# Side-chain chemistry at a minibinder interface with a Nudix hydrolase domain

A site that mixes charged and hydrophobic groups asks a binder to cover nonpolar surface without stranding charges away from water. The target here, a Nudix hydrolase domain-containing protein from Bacillota, poses this problem: its strands and loops present lysines and arginines alongside carboxylates, isoleucines and aromatic rings. The starting design is a helical minibinder of 75 residues. All structures and outcomes described here are computed predictions, unverified by measurement.

Target sequence: MTKRRYNLAIIRYQGELLLLNRLKKPYPGMWNGIGGKREASETVVQGMQREIFEETGLNQTQYQLHYTGWLDWHIDGQFIDGIDLFVAEIDPHVQLPLYPTGTREGILQLHAEKWVLAPNNYGVVADLKAILPEVLALHVNRFYTDFHEDQLIGFETFPQTEAVPVD

Starting binder sequence: MSYFDRWKELHELYQDDELTPEETKEQAKELFEELEEQGYTDYVDVDDYDPEDLVMYILEIIMEEGLFSEEDELR

A model of the two together, with the target as the first chain:
Amino acid sequence: MTKRRYNLAIIRYQGELLLLNRLKKPYPGMWNGIGGKREASETVVQGMQREIFEETGLNQTQYQLHYTGWLDWHIDGQFIDGIDLFVAEIDPHVQLPLYPTGTREGILQLHAEKWVLAPNNYGVVADLKAILPEVLALHVNRFYTDFHEDQLIGFETFPQTEAVPVD
Amino acid sequence: MSYFDRWKELHELYQDDELTPEETKEQAKELFEELEEQGYTDYVDVDDYDPEDLVMYILEIIMEEGLFSEEDELR
């Protein structure tokens, strides 16, 4: 089993995605999912729920969390780490705050899925755009990404037929 | 060791929880300050960054400046 110390959630509400645009390095000015490093004391689900709460204020009773696989991240062919991937489907009865809103990490905003997936949209992080069609379909995959400098030069998708434990 | 090799070593220690957040930041700060001294990045108040953010910021500099081998670093 590869190391998977990062997590990432795509938060969805009625056909829109709640994304974060960071105010500071790294990668300011780009729209990305919600996530970070899982703490050693946390299960995979606990770590994802903590990051969602910390960055958005949403608690686990307000959404359904769907595991959609993981991403093995490489730079020039060298494995760096793995990222557990989730969709957080916000219950339709939840009243969200007004967006856009500022947080300590950056700006949260809802974006139409079609806008996020548009081929000419360079405002969204490249590996996020690459995985989104499968992730939003709730398909469970292992993804492979490889970067040279800031360019995504390799991308592969490997469907997973066995359940991956989310302890 | 190249800056990328040093970054990767630090990143692996942090990801395996072999360093505390405080130890991670101390090592990341040293590496960031070297990059700054060598002219690869502008001054930043590194105390404003959480350890993970500083580690990833260093990687961004390495990727932008192409610091993947010692020969790349000699200019």
């Amino acid at each position: 089993m590869t190391k998977r110390r990062y997590n990432l959630a795509i938060i969805r509400y009625q056909g829109e995605l709640l994304l974060l645009n960071r105010l500071k390095k790294p990668y300011p000015g780009m729209w990305n999912g919600i996530g970070g490093k899982r703490e050693a004391s946390e299960t995979v689900v606990q770590g994802m729920q903590r990051e969602i709460f910390e960055e958005t204020g949403l608690n686990q009773t307000q959404y359904q969390l769907h595991y959609t696989g993981w991403l093995d991240w490489h730079i020039d062919g060298q494995f760096i780490d793995g990222i557990d991937l989730f969709v957080a489907e916000i219950d339709p009865h939840v009243q969200l705050p007004l967006y856009p809103t500022g947080t300590r990490e950056g700006i949260l905003q809802l974006h139409a899925e079609k806008w996020v997936l548009a081929p000419n949209n360079y405002g969204v992080v490249a590996d996020l755009k690459a995985i989104l069609p499968e992730v939003l379909a709730l398909h469970v995959n292992r993804f492979y990404t490889d970067f040279h400098e800031d360019q995504l030069i390799g991308f592969e998708t490997f469907p997973q037929t066995e359940a991956v434990p989310v302890d | 060791m190249s800056y990328f090799d040093r970054w990767k070593e630090l990143h692996e220690l942090y990801q395996d929880d072999e360093l505390t957040p405080e130890e991670t930041k101390e090592q990341a700060k040293e590496l960031f300050e070297e990059l700054e001294e060598q002219g690869y990045t502008d001054y930043v108040d590194v105390d404003d960054y959480d350890p993970e953010d500083l580690v990833m910021y260093i990687l961004e500099i390495i990727m932008e400046e192409g610091l993947f081998s010692e020969e790349d670093e000699l200019r």

Each trial makes an edit to the best binder so far, called the incumbent, and is compared with it.

## 1. Glutamate in place of Gln15

Glutamate in place of Gln15, in helix 1, likely makes a looser binder than the incumbent. The glutamine hydrogen-bonds to target Asp81 and rests against target Arg5, Tyr6 and Lys37. Glutamate gains a salt bridge to target Lys3 but brings negative charge close to that aspartate. Repulsion plausibly outweighs the new pairing, and the edit is dropped.

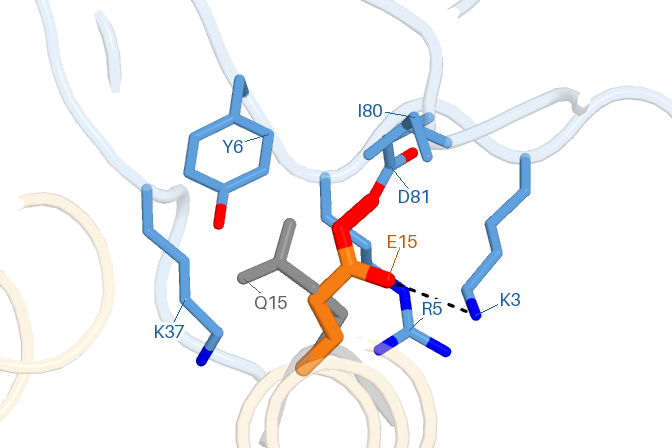
Glutamate (orange) in place of binder Gln15 (gray), with target residues including Lys3, Arg5 and Asp81 in blue. These views use one predicted model apiece and draw its polar contacts as dashes; the text goes by what most predictions agree on, which may be fewer bonds.

## 2. Glutamine in place of Glu52

With glutamine in place of Glu52, in helix 3, the predicted grip is far looser than before. The glutamate only grazes target Tyr6, Gly36 and Lys37, yet the variant cannot be placed reliably on the target. Longer-range attraction to the lysine may matter, but these sparse contacts do not explain so large a loss. Glu52 stays.

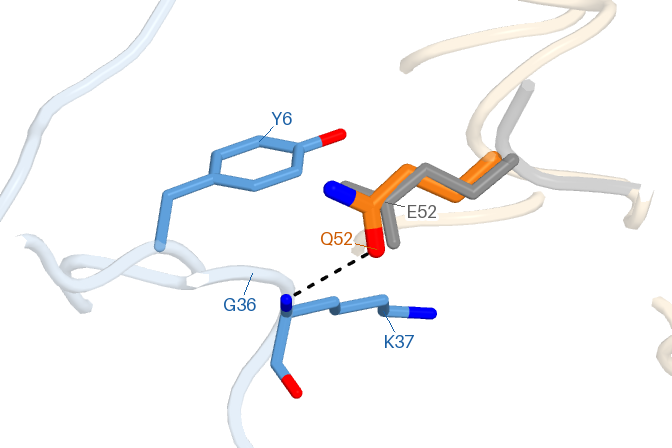
Glutamine in place of binder Glu52, with target Tyr6, Gly36 and Lys37.

## 3. Alanine in place of Asp17

For alanine in place of Asp17, the computed change in binding is a large decrease. From the loop after helix 1, the aspartate forms a salt bridge with target Lys37. A methyl group cannot pair with that charge, and the variant has no dependable bound arrangement. The salt bridge may therefore anchor the binder, and Asp17 is retained.

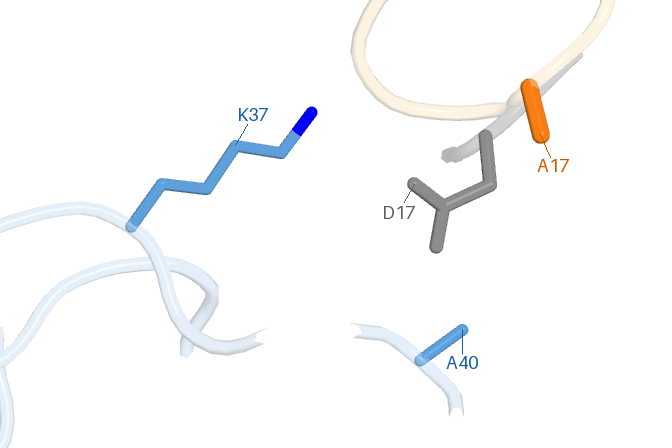
Alanine in place of binder Asp17, with target Lys37 and Ala40.

## 4. Alanine in place of Gln15

Versus the incumbent, the design with alanine in place of Gln15 is predicted to bind better. Alanine gives up the glutamine's hydrogen bonds and keeps only its packing against target Arg5. Meanwhile, binder Glu12 gains a salt bridge to that arginine, and binder Met56 meets target Tyr6. A small side chain may let the surrounding surfaces fit more closely. This variant becomes the incumbent.

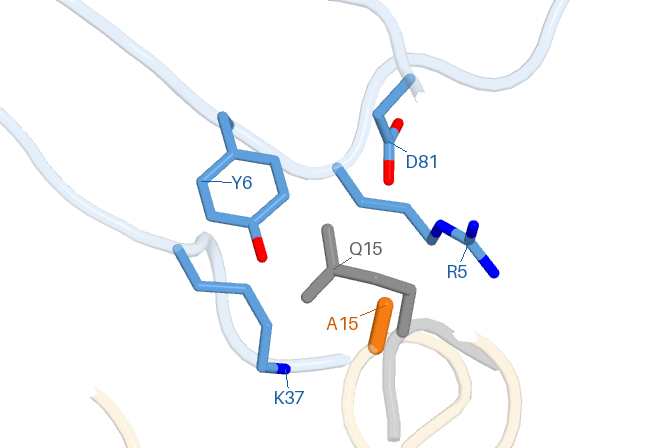
Alanine in place of binder Gln15, with target Arg5, Tyr6, Lys37 and Asp81.

## 5. Tyrosine in place of Glu12

With tyrosine in place of Glu12, in helix 1, the predicted affinity falls. The glutamate forms salt bridges with target Lys3 and Arg5. Tyrosine instead lies against target Arg5 and Ile80 and hydrogen-bonds to the isoleucine's backbone. These contacts apparently do not replace a polar partner for the basic side chains, so Glu12 remains.

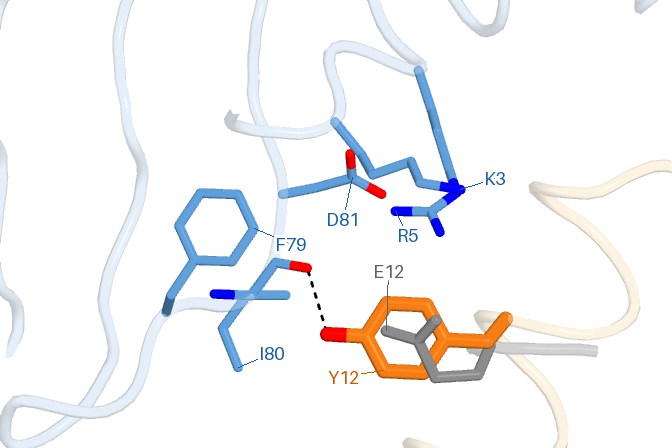
Tyrosine in place of binder Glu12, with target Lys3, Arg5 and Ile80.

## 6. Alanine in place of Glu64

Alanine in place of Glu64, in helix 3, likely leaves binding neither tighter nor looser. The salt bridge to target Lys25 disappears, and alanine only brushes target Glu149. Binder Glu60 also pairs with that lysine, which may make the lost bridge redundant. The incumbent is unchanged.

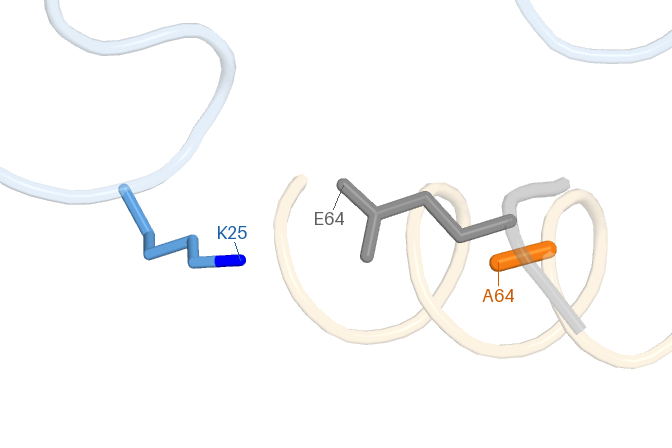
Alanine in place of binder Glu64, with target Lys25.

## 7. Arginine in place of His11

The variant with arginine in place of His11, in helix 1, has a looser modelled grip. Histidine hydrogen-bonds to target Tyr6 and sits against both that ring and target Asp81. Arginine forms a salt bridge with the aspartate and a hydrogen bond to the backbone of target Ile80, but loses the tyrosine. The compact histidine's fit seems worth more than the added charge pair, and His11 is kept.

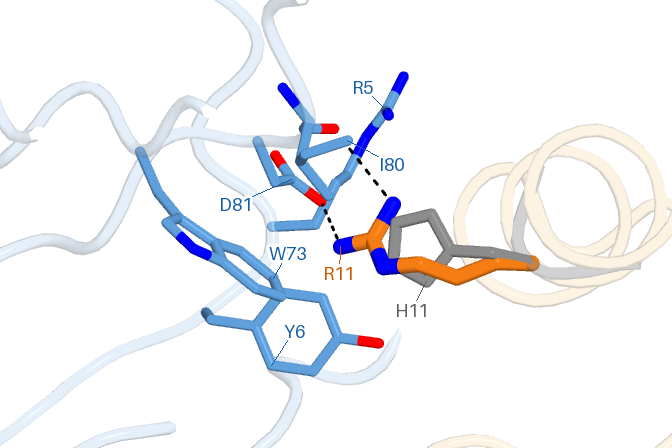
Arginine in place of binder His11, with target Tyr6, Ile80 and Asp81.

## 8. Glycine in place of Glu12

The predicted effect of glycine in place of Glu12 is a decrease in binding. The salt bridges to target Lys3 and Arg5 vanish, leaving only marginal contact with the arginine. As with tyrosine, the missing polar partner is a plausible cause, and glycine's flexibility may also destabilize helix 1. The edit is discarded.

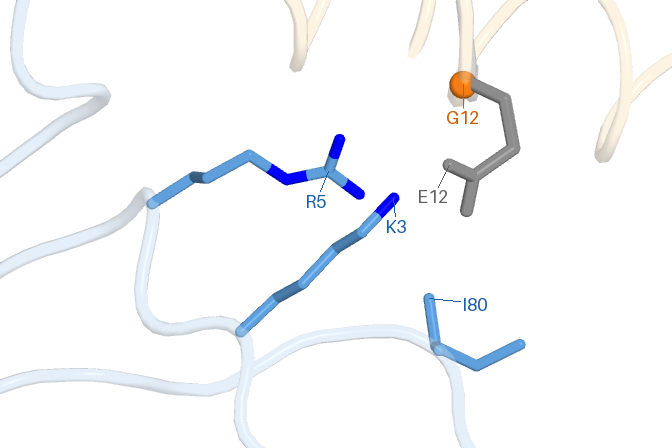
Glycine in place of binder Glu12, with target Lys3, Arg5 and Ile80.

## 9. Methionine in place of Leu59

Versus the incumbent, the design with methionine in place of Leu59 is expected to bind about equally well. From helix 3, leucine covers target Trp73 and Ile75. Methionine keeps only the isoleucine contact, while binder Glu52 gains contact with target Gly36 and a hydrogen bond to the backbone of target Lys37. Either hydrophobic side chain appears adequate, and Leu59 stays.

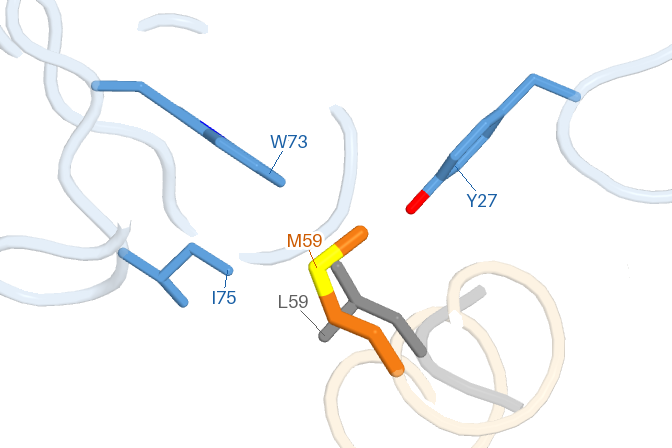
Methionine in place of binder Leu59, with target Tyr27, Trp73 and Ile75.

## 10. Aspartate in place of Tyr14

With aspartate in place of Tyr14, in helix 1, the computed affinity falls. Tyrosine lies against target Lys37, whereas the short aspartate scarcely reaches it. Lysine has a hydrocarbon stem as well as a charged tip, and a ring in contact probably serves better than an opposite charge too distant to pair. Tyr14 is retained.

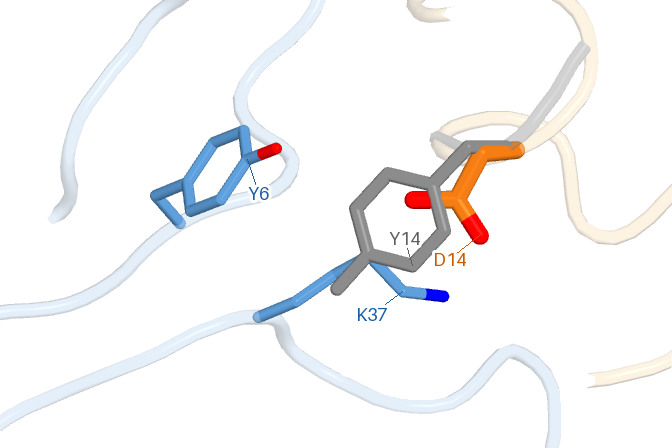
Aspartate in place of binder Tyr14, with target Tyr6 and Lys37.

## 11. Tyrosine in place of Ala15

Tyrosine in place of Ala15 likely makes a far looser binder than the incumbent. Where alanine touches only target Arg5, tyrosine also reaches target Tyr6 and Lys37 and adds hydrogen bonds. However, binder Asp17 loses its packing on target Ala40 and its hydrogen bond to that residue's backbone. Bulk here may disturb neighboring contacts, consistent with alanine's predicted advantage over glutamine. Ala15 remains.

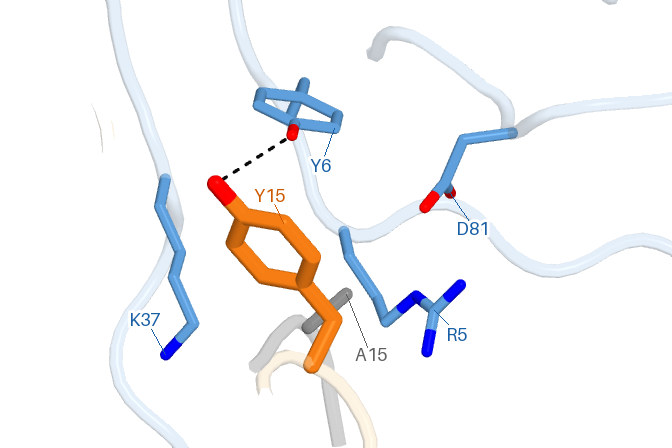
Tyrosine in place of binder Ala15, with target Arg5, Tyr6, Lys37 and Asp81.

## 12. Asparagine in place of His11

With asparagine in place of His11, the predicted grip is looser than before. Asparagine preserves the hydrogen bond to target Tyr6 but loses the packing against that residue and target Asp81. Together with the arginine result, this suggests that histidine contributes through its ring's shape as well as its hydrogen bond. The incumbent stands.

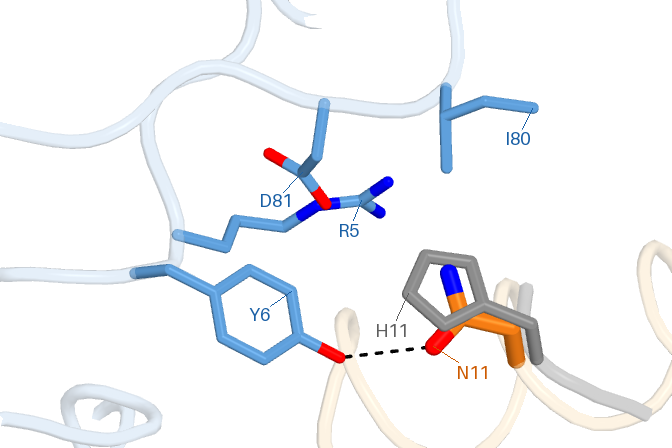
Asparagine in place of binder His11, with target Tyr6 and Asp81.

## 13. Threonine in place of Lys8

For threonine in place of Lys8, in helix 1, the computed change in binding is negligible. Lysine hydrogen-bonds to target Gln78, which the shorter threonine hardly contacts. That bond probably contributes little, perhaps because water satisfies these groups about as well. The edit is not carried forward.

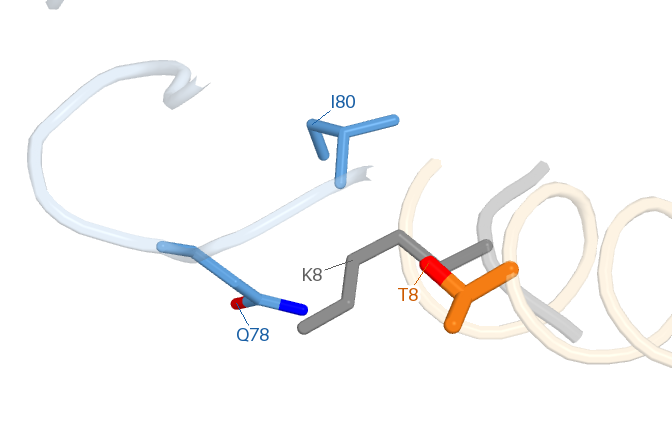
Threonine in place of binder Lys8, with target Gln78 and Ile80.

## 14. Asparagine in place of Glu12

With asparagine in place of Glu12, the predicted affinity holds roughly steady. The salt bridges to target Lys3 and Arg5 give way to a hydrogen bond with the arginine, and binder His11 gains a hydrogen bond to target Asp81. Set beside tyrosine and glycine, this suggests that a polar bond to the arginine matters more than formal charge. Glu12 is kept.

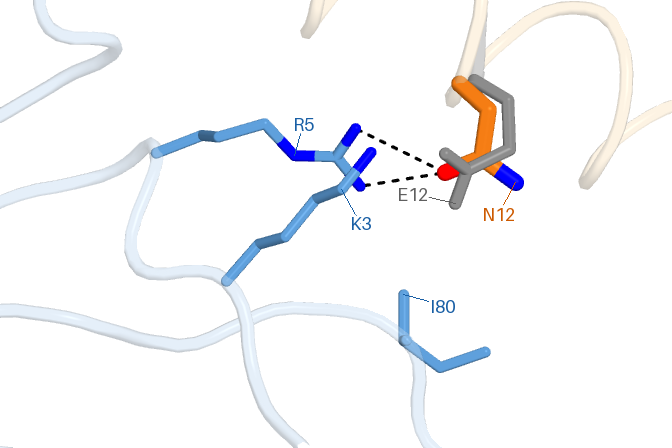
Asparagine in place of binder Glu12, with target Lys3, Arg5 and Ile80.

## 15. Serine in place of Met63

Versus the incumbent, the design with serine in place of Met63 is predicted to bind better. In helix 3, methionine contacts target Ile75 and Glu149, while serine keeps only the isoleucine. Binder Met56 gains packing on target Trp73, and binder Leu59 on target Ile80. Binder Phe4 trades target Ile75 for Gln78, and binder Lys8 loses its hydrogen bond to that glutamine. Removing nonpolar bulk beside a carboxylate may let the helix settle onto the hydrophobic strand residues. The edit is adopted.

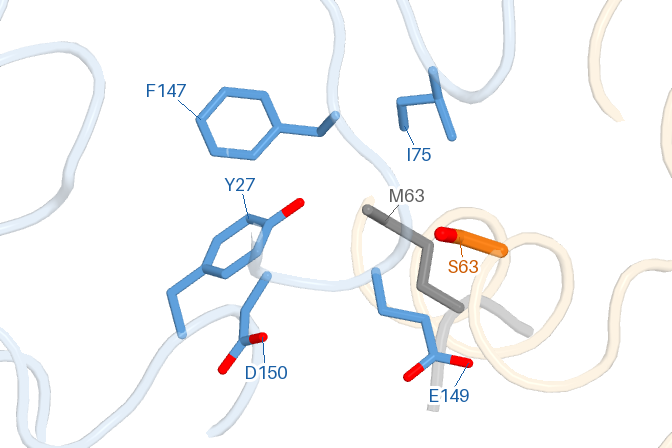
Serine in place of binder Met63, with target Tyr27, Ile75, Phe147 and Glu149.

## The resulting design

The best design carries alanine in place of Gln15 and serine in place of Met63. It is predicted to bind far better than the starting design, and its interface is modelled with confidence.

Final binder sequence: MSYFDRWKELHELYADDELTPEETKEQAKELFEELEEQGYTDYVDVDDYDPEDLVMYILEIISEEGLFSEEDELR

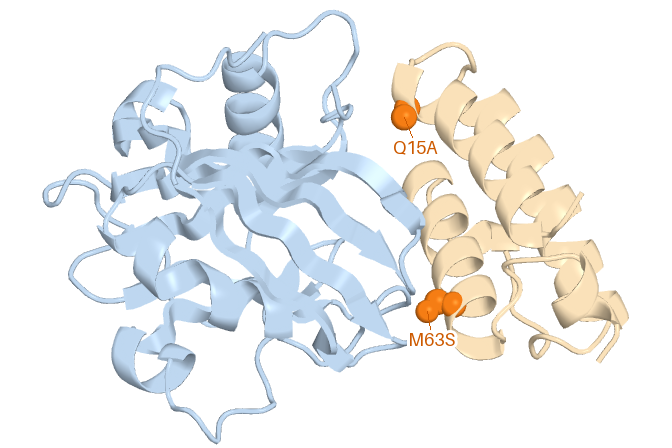
The final complex, with the target in pale blue, the binder in pale orange and the side chains of binder Ala15 and Ser63 as orange spheres.

## What the target favors in a binder

The predictions favor acidic or polar partners for the target's basic groups: an aspartate at binder position 17 for target Lys37, and glutamate or asparagine at position 12 for target Arg5. They also favor keeping binder Glu52, although its role is unexplained. Rings are preferred at binder positions 11 and 14, with histidine against target Tyr6 and Asp81 and tyrosine against target Lys37.

In the modelled complex, binder Phe4, Trp7, Met56, Leu59 and Phe68 cover the hydrophobic surface around target Trp73, Ile75 and Ile80. Of these positions, only 59 is tested, and it accepts methionine. Binder Asp16, Asp50, Asp53 and Glu60 supply further salt bridges of untested importance, while the contacts of binder Lys8 and Glu64 appear dispensable.

The predicted gains come from smaller side chains, alanine at binder position 15 and serine at 63. The changes to avoid are bulk or negative charge at 15, tyrosine or glycine at 12, loss of the rings at 11 and 14, and removal of the carboxylates at 17 and 52.